User: The target is a CheW-like domain-containing protein from Pseudomonadota.

Target sequence: MDQGKETMVRQLITFQVGAQCLGVDIMATREIRAWAPTTPLPHAAAYVRGVVNLRGTVLPVIDLSARLGWGDTDPSARHVIMVLQIGDRPHGLIVDAVNDIASIDENDVQPPPPIGMNADDELLDGITSVDGQMVMILNLERLARDFGEIEVAPLAA

Starting binder: SKSKYYTKTAEIKENGFITLNRADGDTVEFFVLKGDDYVRVMAALKKNGKIVRASEFEFIEKGESVTIEVGDYEYKVTFNKDNTLTVELIKQ

Co-folded model of the target and the binder:
């Protein structure tokens, strides 16, 4: 196998937000767990649902649908939190379901479509097909810029 | 055989999955990123075709073992010196 072939293959974990299928690099994934109530964070952006204490680490929990401009999530035990490394710390993203892990060829990634009038188009890295389904790839580097300004305080243990 | 729910060993040639079915119809997939003398392993618990829990990646040097928790289950994962990976259910 040529060395270049392995650098072009990438693994995504795919998940649902509303009717849309998204993906992130599996290496950014820290864990996946059922949704749990958050502690509200005053004066944070509307898509920041609050914070949780995960084994001593306080991390913000983001309504990803709201951040993408696709409407607010009313979270429940049916929802999932994906804990992803975004920038220099973990963040929880509320999503509807997590589907699977898929391998993709980086050369097959196409420019992302517009995701709405009120959404930042830089939030996506691209779009690709996995088993006949279109998957929109999140731009975690872009999200890191927005999320890096979220101030959190340690929760009482 | 009954061992198919409790243990599995597979050769690790490249990145890939080892799947251990559960008797209740769930599955645990162990996603493996292969290095030269180490692997990184994440366990994902699937129910009805969806990932409902996943562990962090664990770093395992050749010849070593770790315990990986996913959901209510614990698995011992060993990167054997013969370049195979053994997954073994130790708590159900």
């Amino acid at each position: 196998m040529d060395q270049g072939k392995e650098t072009m293959v990438r693994q995504l974990i795919t998940f649902q937000v509303g009717a849309q299928c998204l993906g992130v690099d599996i290496m950014a994934t820290r864990e996946i767990r059922a949704w749990a109530p958050t502690t509200p964070l005053p004066h944070a952006a509307a898509y920041v649902r609050g914070v949780v204490n995960l084994r001593g680490t306080v991390l913000p929990v983001i309504d990803l649908s709201a951040r993408l401009g696709w409407g607010d999530t009313d979270p429940s035990a049916r929802h999932v939190i994906m804990v992803l490394q975004i920038g220099d710390r973990p963040h929880g993203l509320i999503v509807d379901a997590v589907n699977d892990i898929a391998s993709i060829d980086e050369n097959d990634v196409q420019p992302p479509p517009p995701i709405g009038m009120n959404a930042d188009d830089e939030l996506l890295d691209g779009i690709t097909s996995v088993d006949g389904q279109m998957v929109m790839i999140l731009n975690l580097e872009r999200l890191a810029r927005d999320f890096g300004e979220i101030e959190v305080a340690p929760l009482a243990a | 055989s009954k061992s198919k729910y409790y243990t599995k060993t597979a050769e690790i040639k490249e990145n890939g999955f080892i799947t251990l079915n559960r008797a209740d119809g769930d599955t645990v997939e162990f996603f493996v990123l292969k290095g030269d003398d180490y692997v990184r392993v994440m366990a994902a618990l699937k129910k009805n075709g969806k990932i409902v829990r996943a562990s962090e990646f664990e770093f395992i040097e050749k010849g070593e073992s770790v315990t990986i928790e996913v959901g209510d289950y614990e698995y011992k994962v060993t990167f054997n010196k013969d370049n195979t990976l053994t997954v073994e259910l130790i708590k159900q």

Model: Every structure and outcome here comes from computational prediction, and none from an experimental measurement.

User: The first trial is Ala54Gln in the binder. What does it do?

Model: Ala54, in the binder's fifth strand, rests against target Ile32 and hydrogen-bonds to it backbone to backbone. With glutamine, predicted binding is much weaker, and no reliable bound arrangement emerges. A longer, polar side chain probably fits poorly where the two strands meet. The starting design remains the running best.

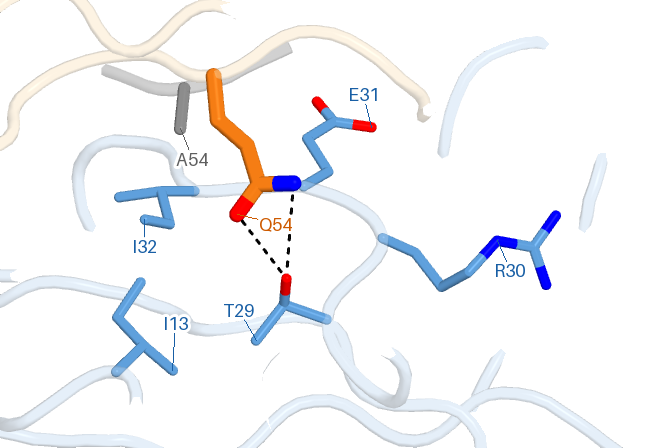
Ala54Gln near target Ile13, Arg30 and Ile32, with the old side chain in gray, the new one in orange and target residues in blue. Each close-up shows one of several predicted models, with close polar atoms joined by dashes; only those that persist from model to model count as bonds in the text.

User: What about Ile51Leu + Ala54Ile + Phe57Tyr?

Model: Besides Ala54, this changes Ile51, which pairs backbones with target Val98 and lies against Val98, Asn99 and Asp100, and Phe57, a loop residue covering the target's helical Ile26 and Met27. The modelled interface deteriorates sharply, leaving the binder's placement uncertain. Bulk at position 54 could again be responsible, but the three mutations cannot be separated.

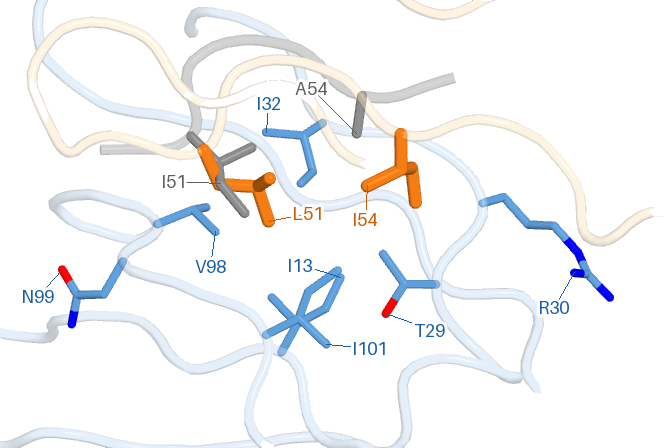
Ile51Leu and Ala54Ile with target Ile32, Val98, Asn99 and Ile101.

User: And Ala54Lys alone?

Model: This again replaces the methyl group beside target Ile32. Predicted affinity is far lower, with no dependable docking. Polar, hydrophobic and charged replacements have now all fared badly, and all are larger than alanine, which suggests that space is tight here.

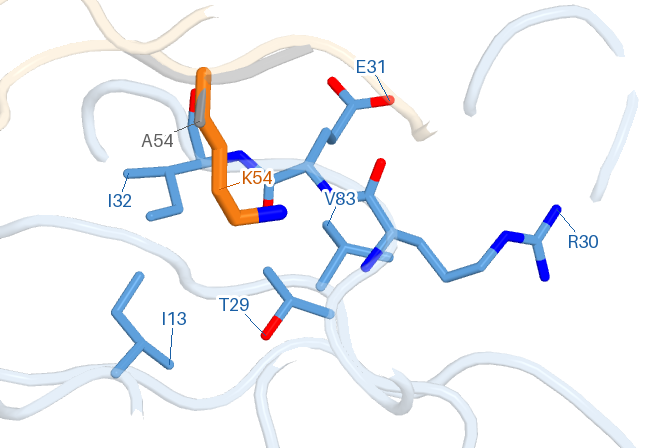
Ala54Lys, overlaid on the earlier design's pose, with target Arg30, Glu31 and Ile32.

User: How does Glu29Asn + Phe31Ile + Glu56Asn fare?

Model: Binder Glu29 sits near the similarly charged target Asp100, and Phe31 contacts target Gln11, Ile26 and Ile101. Glu56 forms a salt bridge and a backbone hydrogen bond with target Arg30. Predicted binding is far weaker, and the complex is poorly defined. Any relief from charge repulsion may be outweighed by losing the aromatic ring, the salt bridge or both.

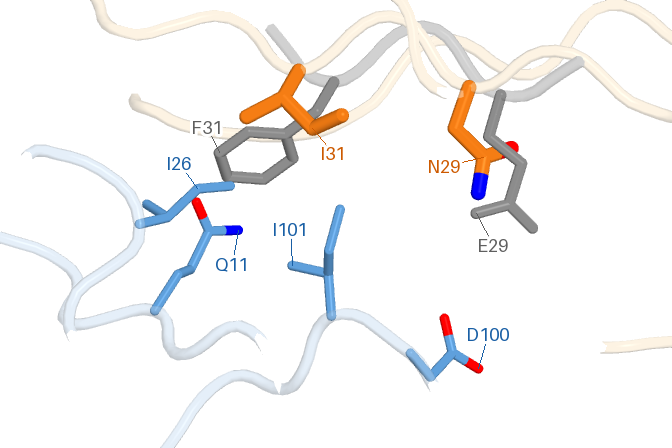
Phe31Ile and Glu29Asn with target Gln11, Ile26, Asp100 and Ile101.

User: What happens with Lys46Arg?

Model: Lys46, in the binder's fourth strand, forms a salt bridge with target Asp100. The modelled interface improves, making this the running best. Arginine keeps the bridge and adds a hydrogen bond to the backbone of target Asn99, probably because its broad guanidinium group can serve both partners. Binder Lys50 also gains contact with target Ala97, and Glu29 is no longer close to Asp100.

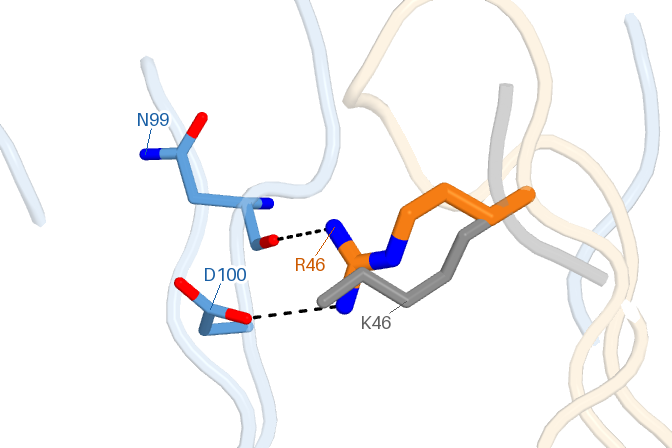
Lys46Arg with target Asn99 and Asp100.

User: With Arg46 in place, what does Phe17Met + Phe31Leu + Phe57Leu do?

Model: Phe17 leans on target Ile101, Phe31 now on Gln11 and Ile101, and Phe57 on Ile26 and Met27. Predicted affinity is much lower. Met17 has no lasting target contact and Leu31 only grazes Ile26 and Ile101, although Leu57 keeps its partners. Binder Leu33 and Ile51 gain contact with target Gln11 and Ile101 respectively, while Lys50 loses Ala97. These replacements probably cover the hydrophobic surface less fully than the rings do.

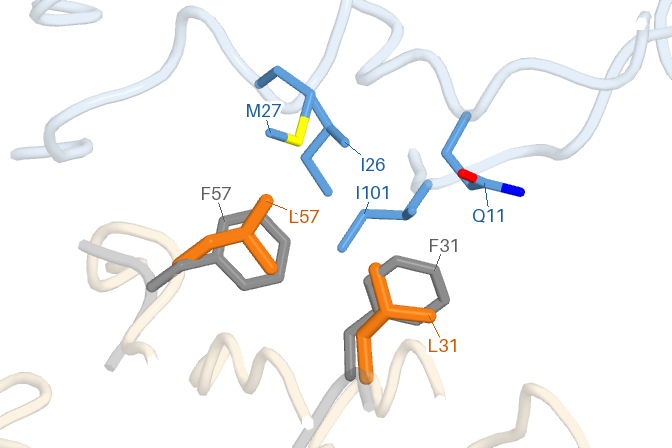
Phe31Leu and Phe57Leu with target Gln11, Ile26, Met27 and Ile101.

User: What about Val52Leu?

Model: Binder Val52 only brushes target Ile32, Arg33 and Ala34. Predicted binding is essentially unchanged, so the running best stands. Leucine just skims Ile32 and Arg33, apparently too peripheral for the extra carbon to matter.

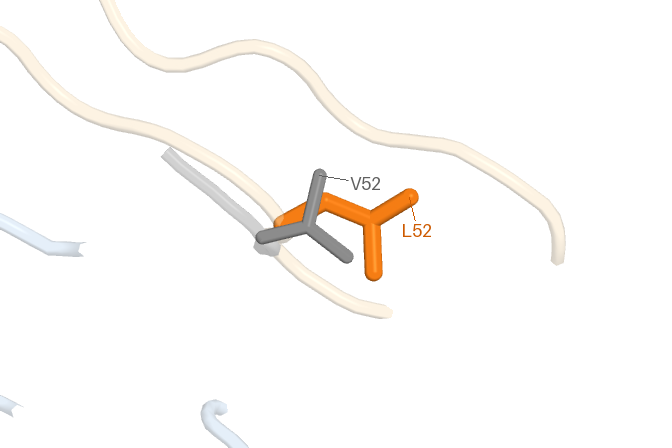
Val52Leu, with no target residue close enough to be drawn.

User: And Asn21Pro?

Model: Asn21, in the binder's second strand, makes no consistent contact with the target. The modelled interface holds about level, and the mutation is not kept. Proline stays clear of the target too, while binder Leu33 gains contact with target Gln11. Proline often disrupts strands, but this position seems to tolerate it.

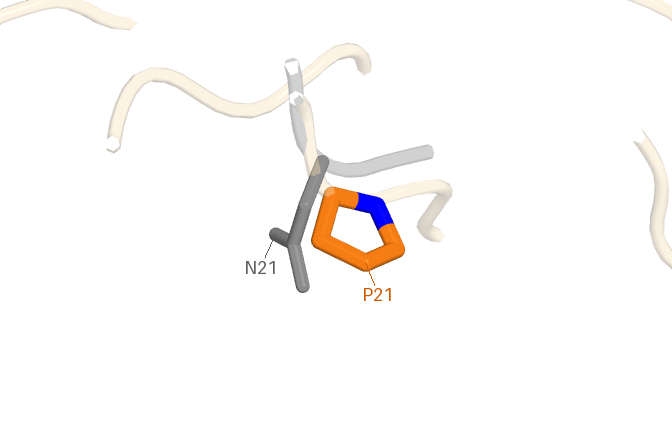
Asn21Pro, with no target residue near enough to show.

User: How does Phe31Met + Leu33Thr + Ile51His turn out?

Model: Phe31 lies against target Gln11 and Ile101, Leu33 lightly touches Gln11 and Met27, and Ile51 contacts Val98 and Asp100. The modelled interface deteriorates badly, and the binder finds no clear position. Removing the phenyl ring and making two hydrophobic sites more polar could each contribute.

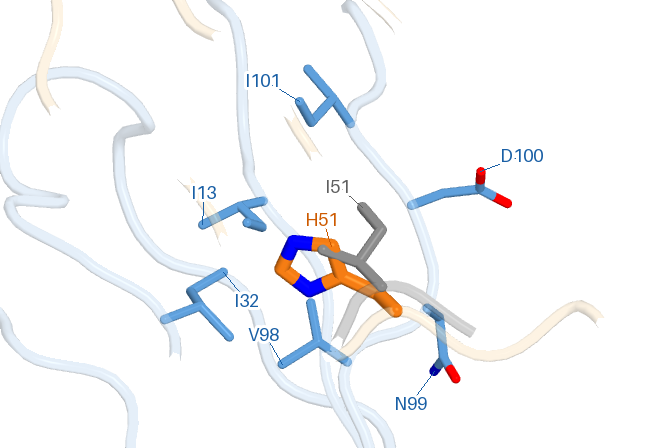
Ile51His, overlaid on the earlier design's pose, with target Val98, Asn99, Asp100 and Ile101.

User: What does Phe57Val do by itself?

Model: It replaces the ring covering target Ile26 and Met27. Predicted affinity is far lower, and no trustworthy complex forms. Valine is also hydrophobic, but is probably too short to span those helical residues from the binder's loop.

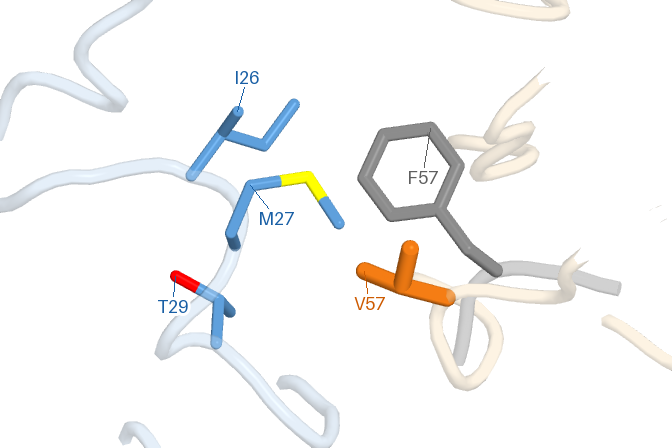
Phe57Val with target Ile26, Met27 and Thr29.

User: And Phe31Leu by itself?

Model: Phe31 reaches from the binder's third strand to target Gln11 and Ile101. Leucine makes predicted binding much weaker, with no settled placement. This mutation alone is thus enough for a large loss. Together with the isoleucine and methionine combinations, it suggests that the site favors a broad, flat ring.

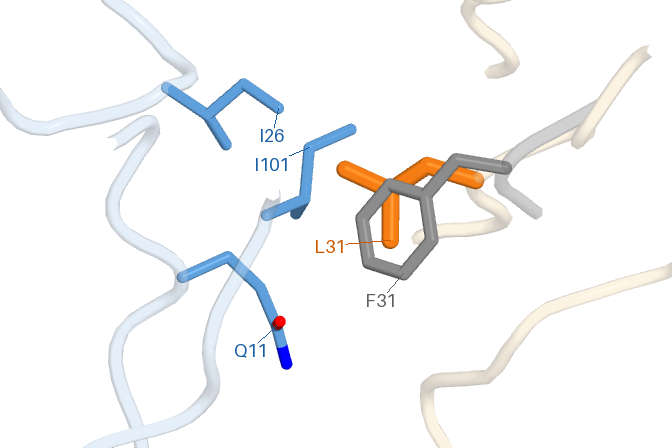
Phe31Leu with target Gln11, Ile26 and Ile101.

User: What comes of Leu33Ile + Ile51Lys + Val52Leu?

Model: Leu33 and Val52 touch the target only lightly, while Ile51 pairs with target Val98 and rests on Val98 and Asp100. The modelled interface deteriorates greatly, and the docking becomes unreliable. Val52Leu alone makes little difference, so suspicion falls on the others, especially a charged lysine replacing a hydrophobic contact.

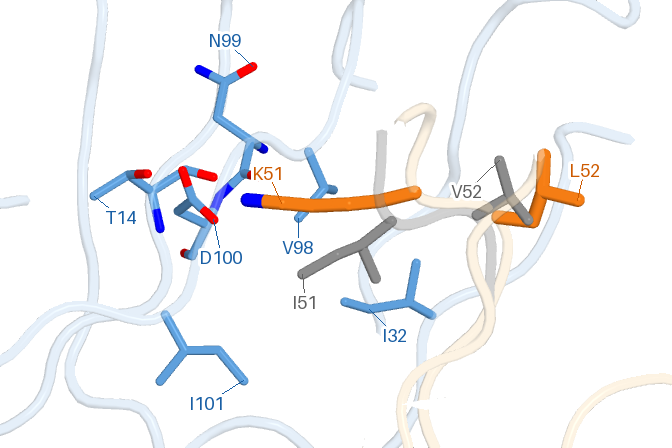
Ile51Lys and Val52Leu, overlaid on the earlier design's pose, with target Ile32, Val98 and Asp100.

User: What about Val52Leu + Gly71Ala + Glu88Lys?

Model: Val52 grazes target Ile32, Arg33 and Ala34. Neither Gly71, in a binder loop, nor Glu88, in its ninth strand, has a steady target contact. Predicted affinity is higher, and all three mutations join the running best. Leu52 grazes the same residues, and Ala71 and Lys88 stay off the interface, so contacts do not explain the gain. An effect on the binder's fold or charge is possible, but no single mutation can be credited.

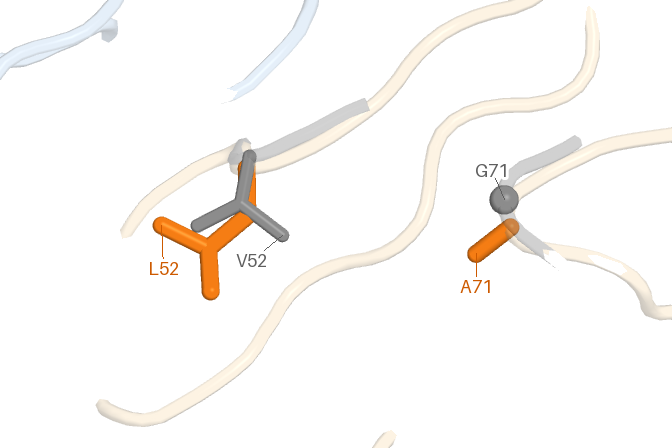
Val52Leu and Gly71Ala, with no target residue close enough to be drawn.

User: On that design, what does Leu33Phe + Ile51Ala + Ser55Leu do?

Model: Here Leu33 contacts target Gln11, Ile51 lies against Val98, Asp100 and Ile101, and Ser55 just reaches Arg30. Predicted binding is far weaker, without a credible bound arrangement. Alanine may leave a gap where isoleucine sat, though added bulk at the other two positions could also interfere.

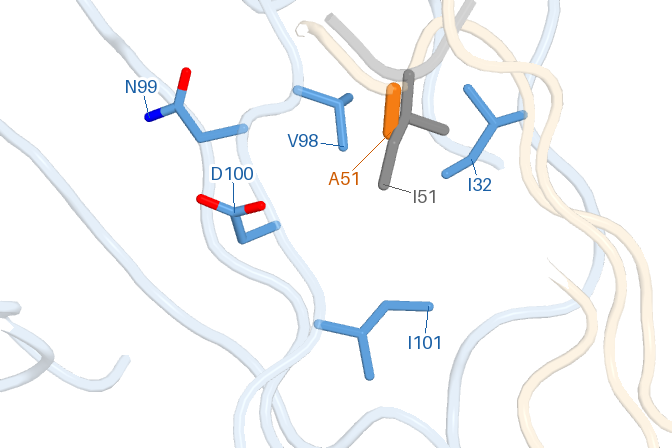
Ile51Ala, overlaid on the earlier design's pose, with target Val98, Asp100 and Ile101.

User: And Ile18Val?

Model: Ile18 follows Phe17 in the binder's second strand and has no persistent target contact. The modelled interface improves, so this becomes the running best. Valine makes no steady contact either, which leaves the gain unexplained, though a subtle adjustment within the binder is conceivable.

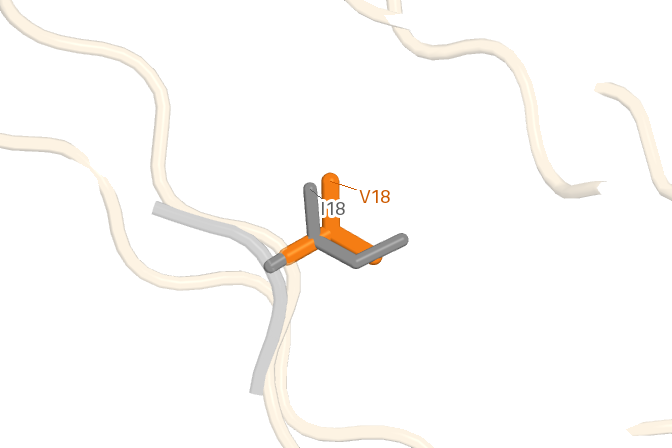
Ile18Val, with no target residue near enough to show.

User: Which design is best overall?

Model: The one carrying Ile18Val + Lys46Arg + Val52Leu + Gly71Ala + Glu88Lys. Its predicted binding is much stronger than the starting design's, and its interface is modelled with confidence.

Final binder: SKSKYYTKTAEIKENGFVTLNRADGDTVEFFVLKGDDYVRVMAALRKNGKILRASEFEFIEKGESVTIEVADYEYKVTFNKDNTLTVKLIKQ

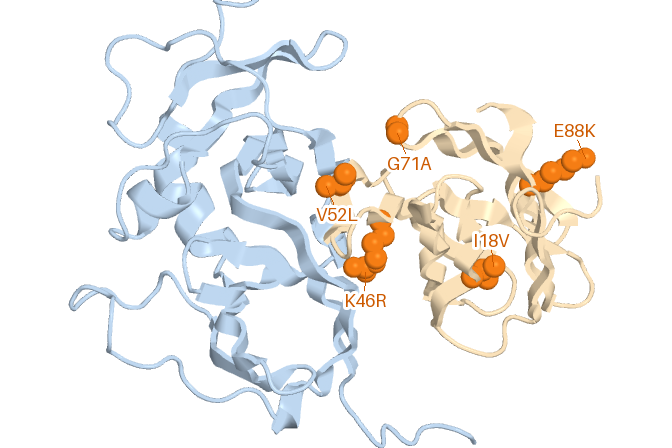
The whole final complex, with the target in pale blue, the binder in pale orange and side chains that differ from the start as orange spheres.

User: What does this target want from a binder?

Model: The predictions favor backbone pairing with the target's strands, from binder Ile51 to target Val98, Ala54 to Ile32 and Glu56 to Arg30. Position 54 appears to need a small side chain. Isoleucine seems to suit position 51, although every replacement there comes with other mutations.

They also favor aromatic cover for the target's hydrophobic surface, with binder Phe31 on Gln11 and Ile101, and Phe57 on Ile26 and Met27. Phe17 adds contact with target Ile101, Leu33 with Met27, and Met42 with Ile26 and Thr29, though their individual contributions are untested.

Among the polar contacts, arginine is preferred to lysine at binder position 46, where it engages both target Asp100 and the Asn99 backbone. The best design also keeps Lys50 hydrogen-bonded to target Asn99 and Glu56 salt-bridged to Arg30.

The predictions argue most clearly against enlarging Ala54 or trading Phe31 or Phe57 for smaller aliphatic residues. Positions at or beyond the edge of the interface look more tolerant, and changes there can raise predicted affinity for reasons the contacts do not reveal.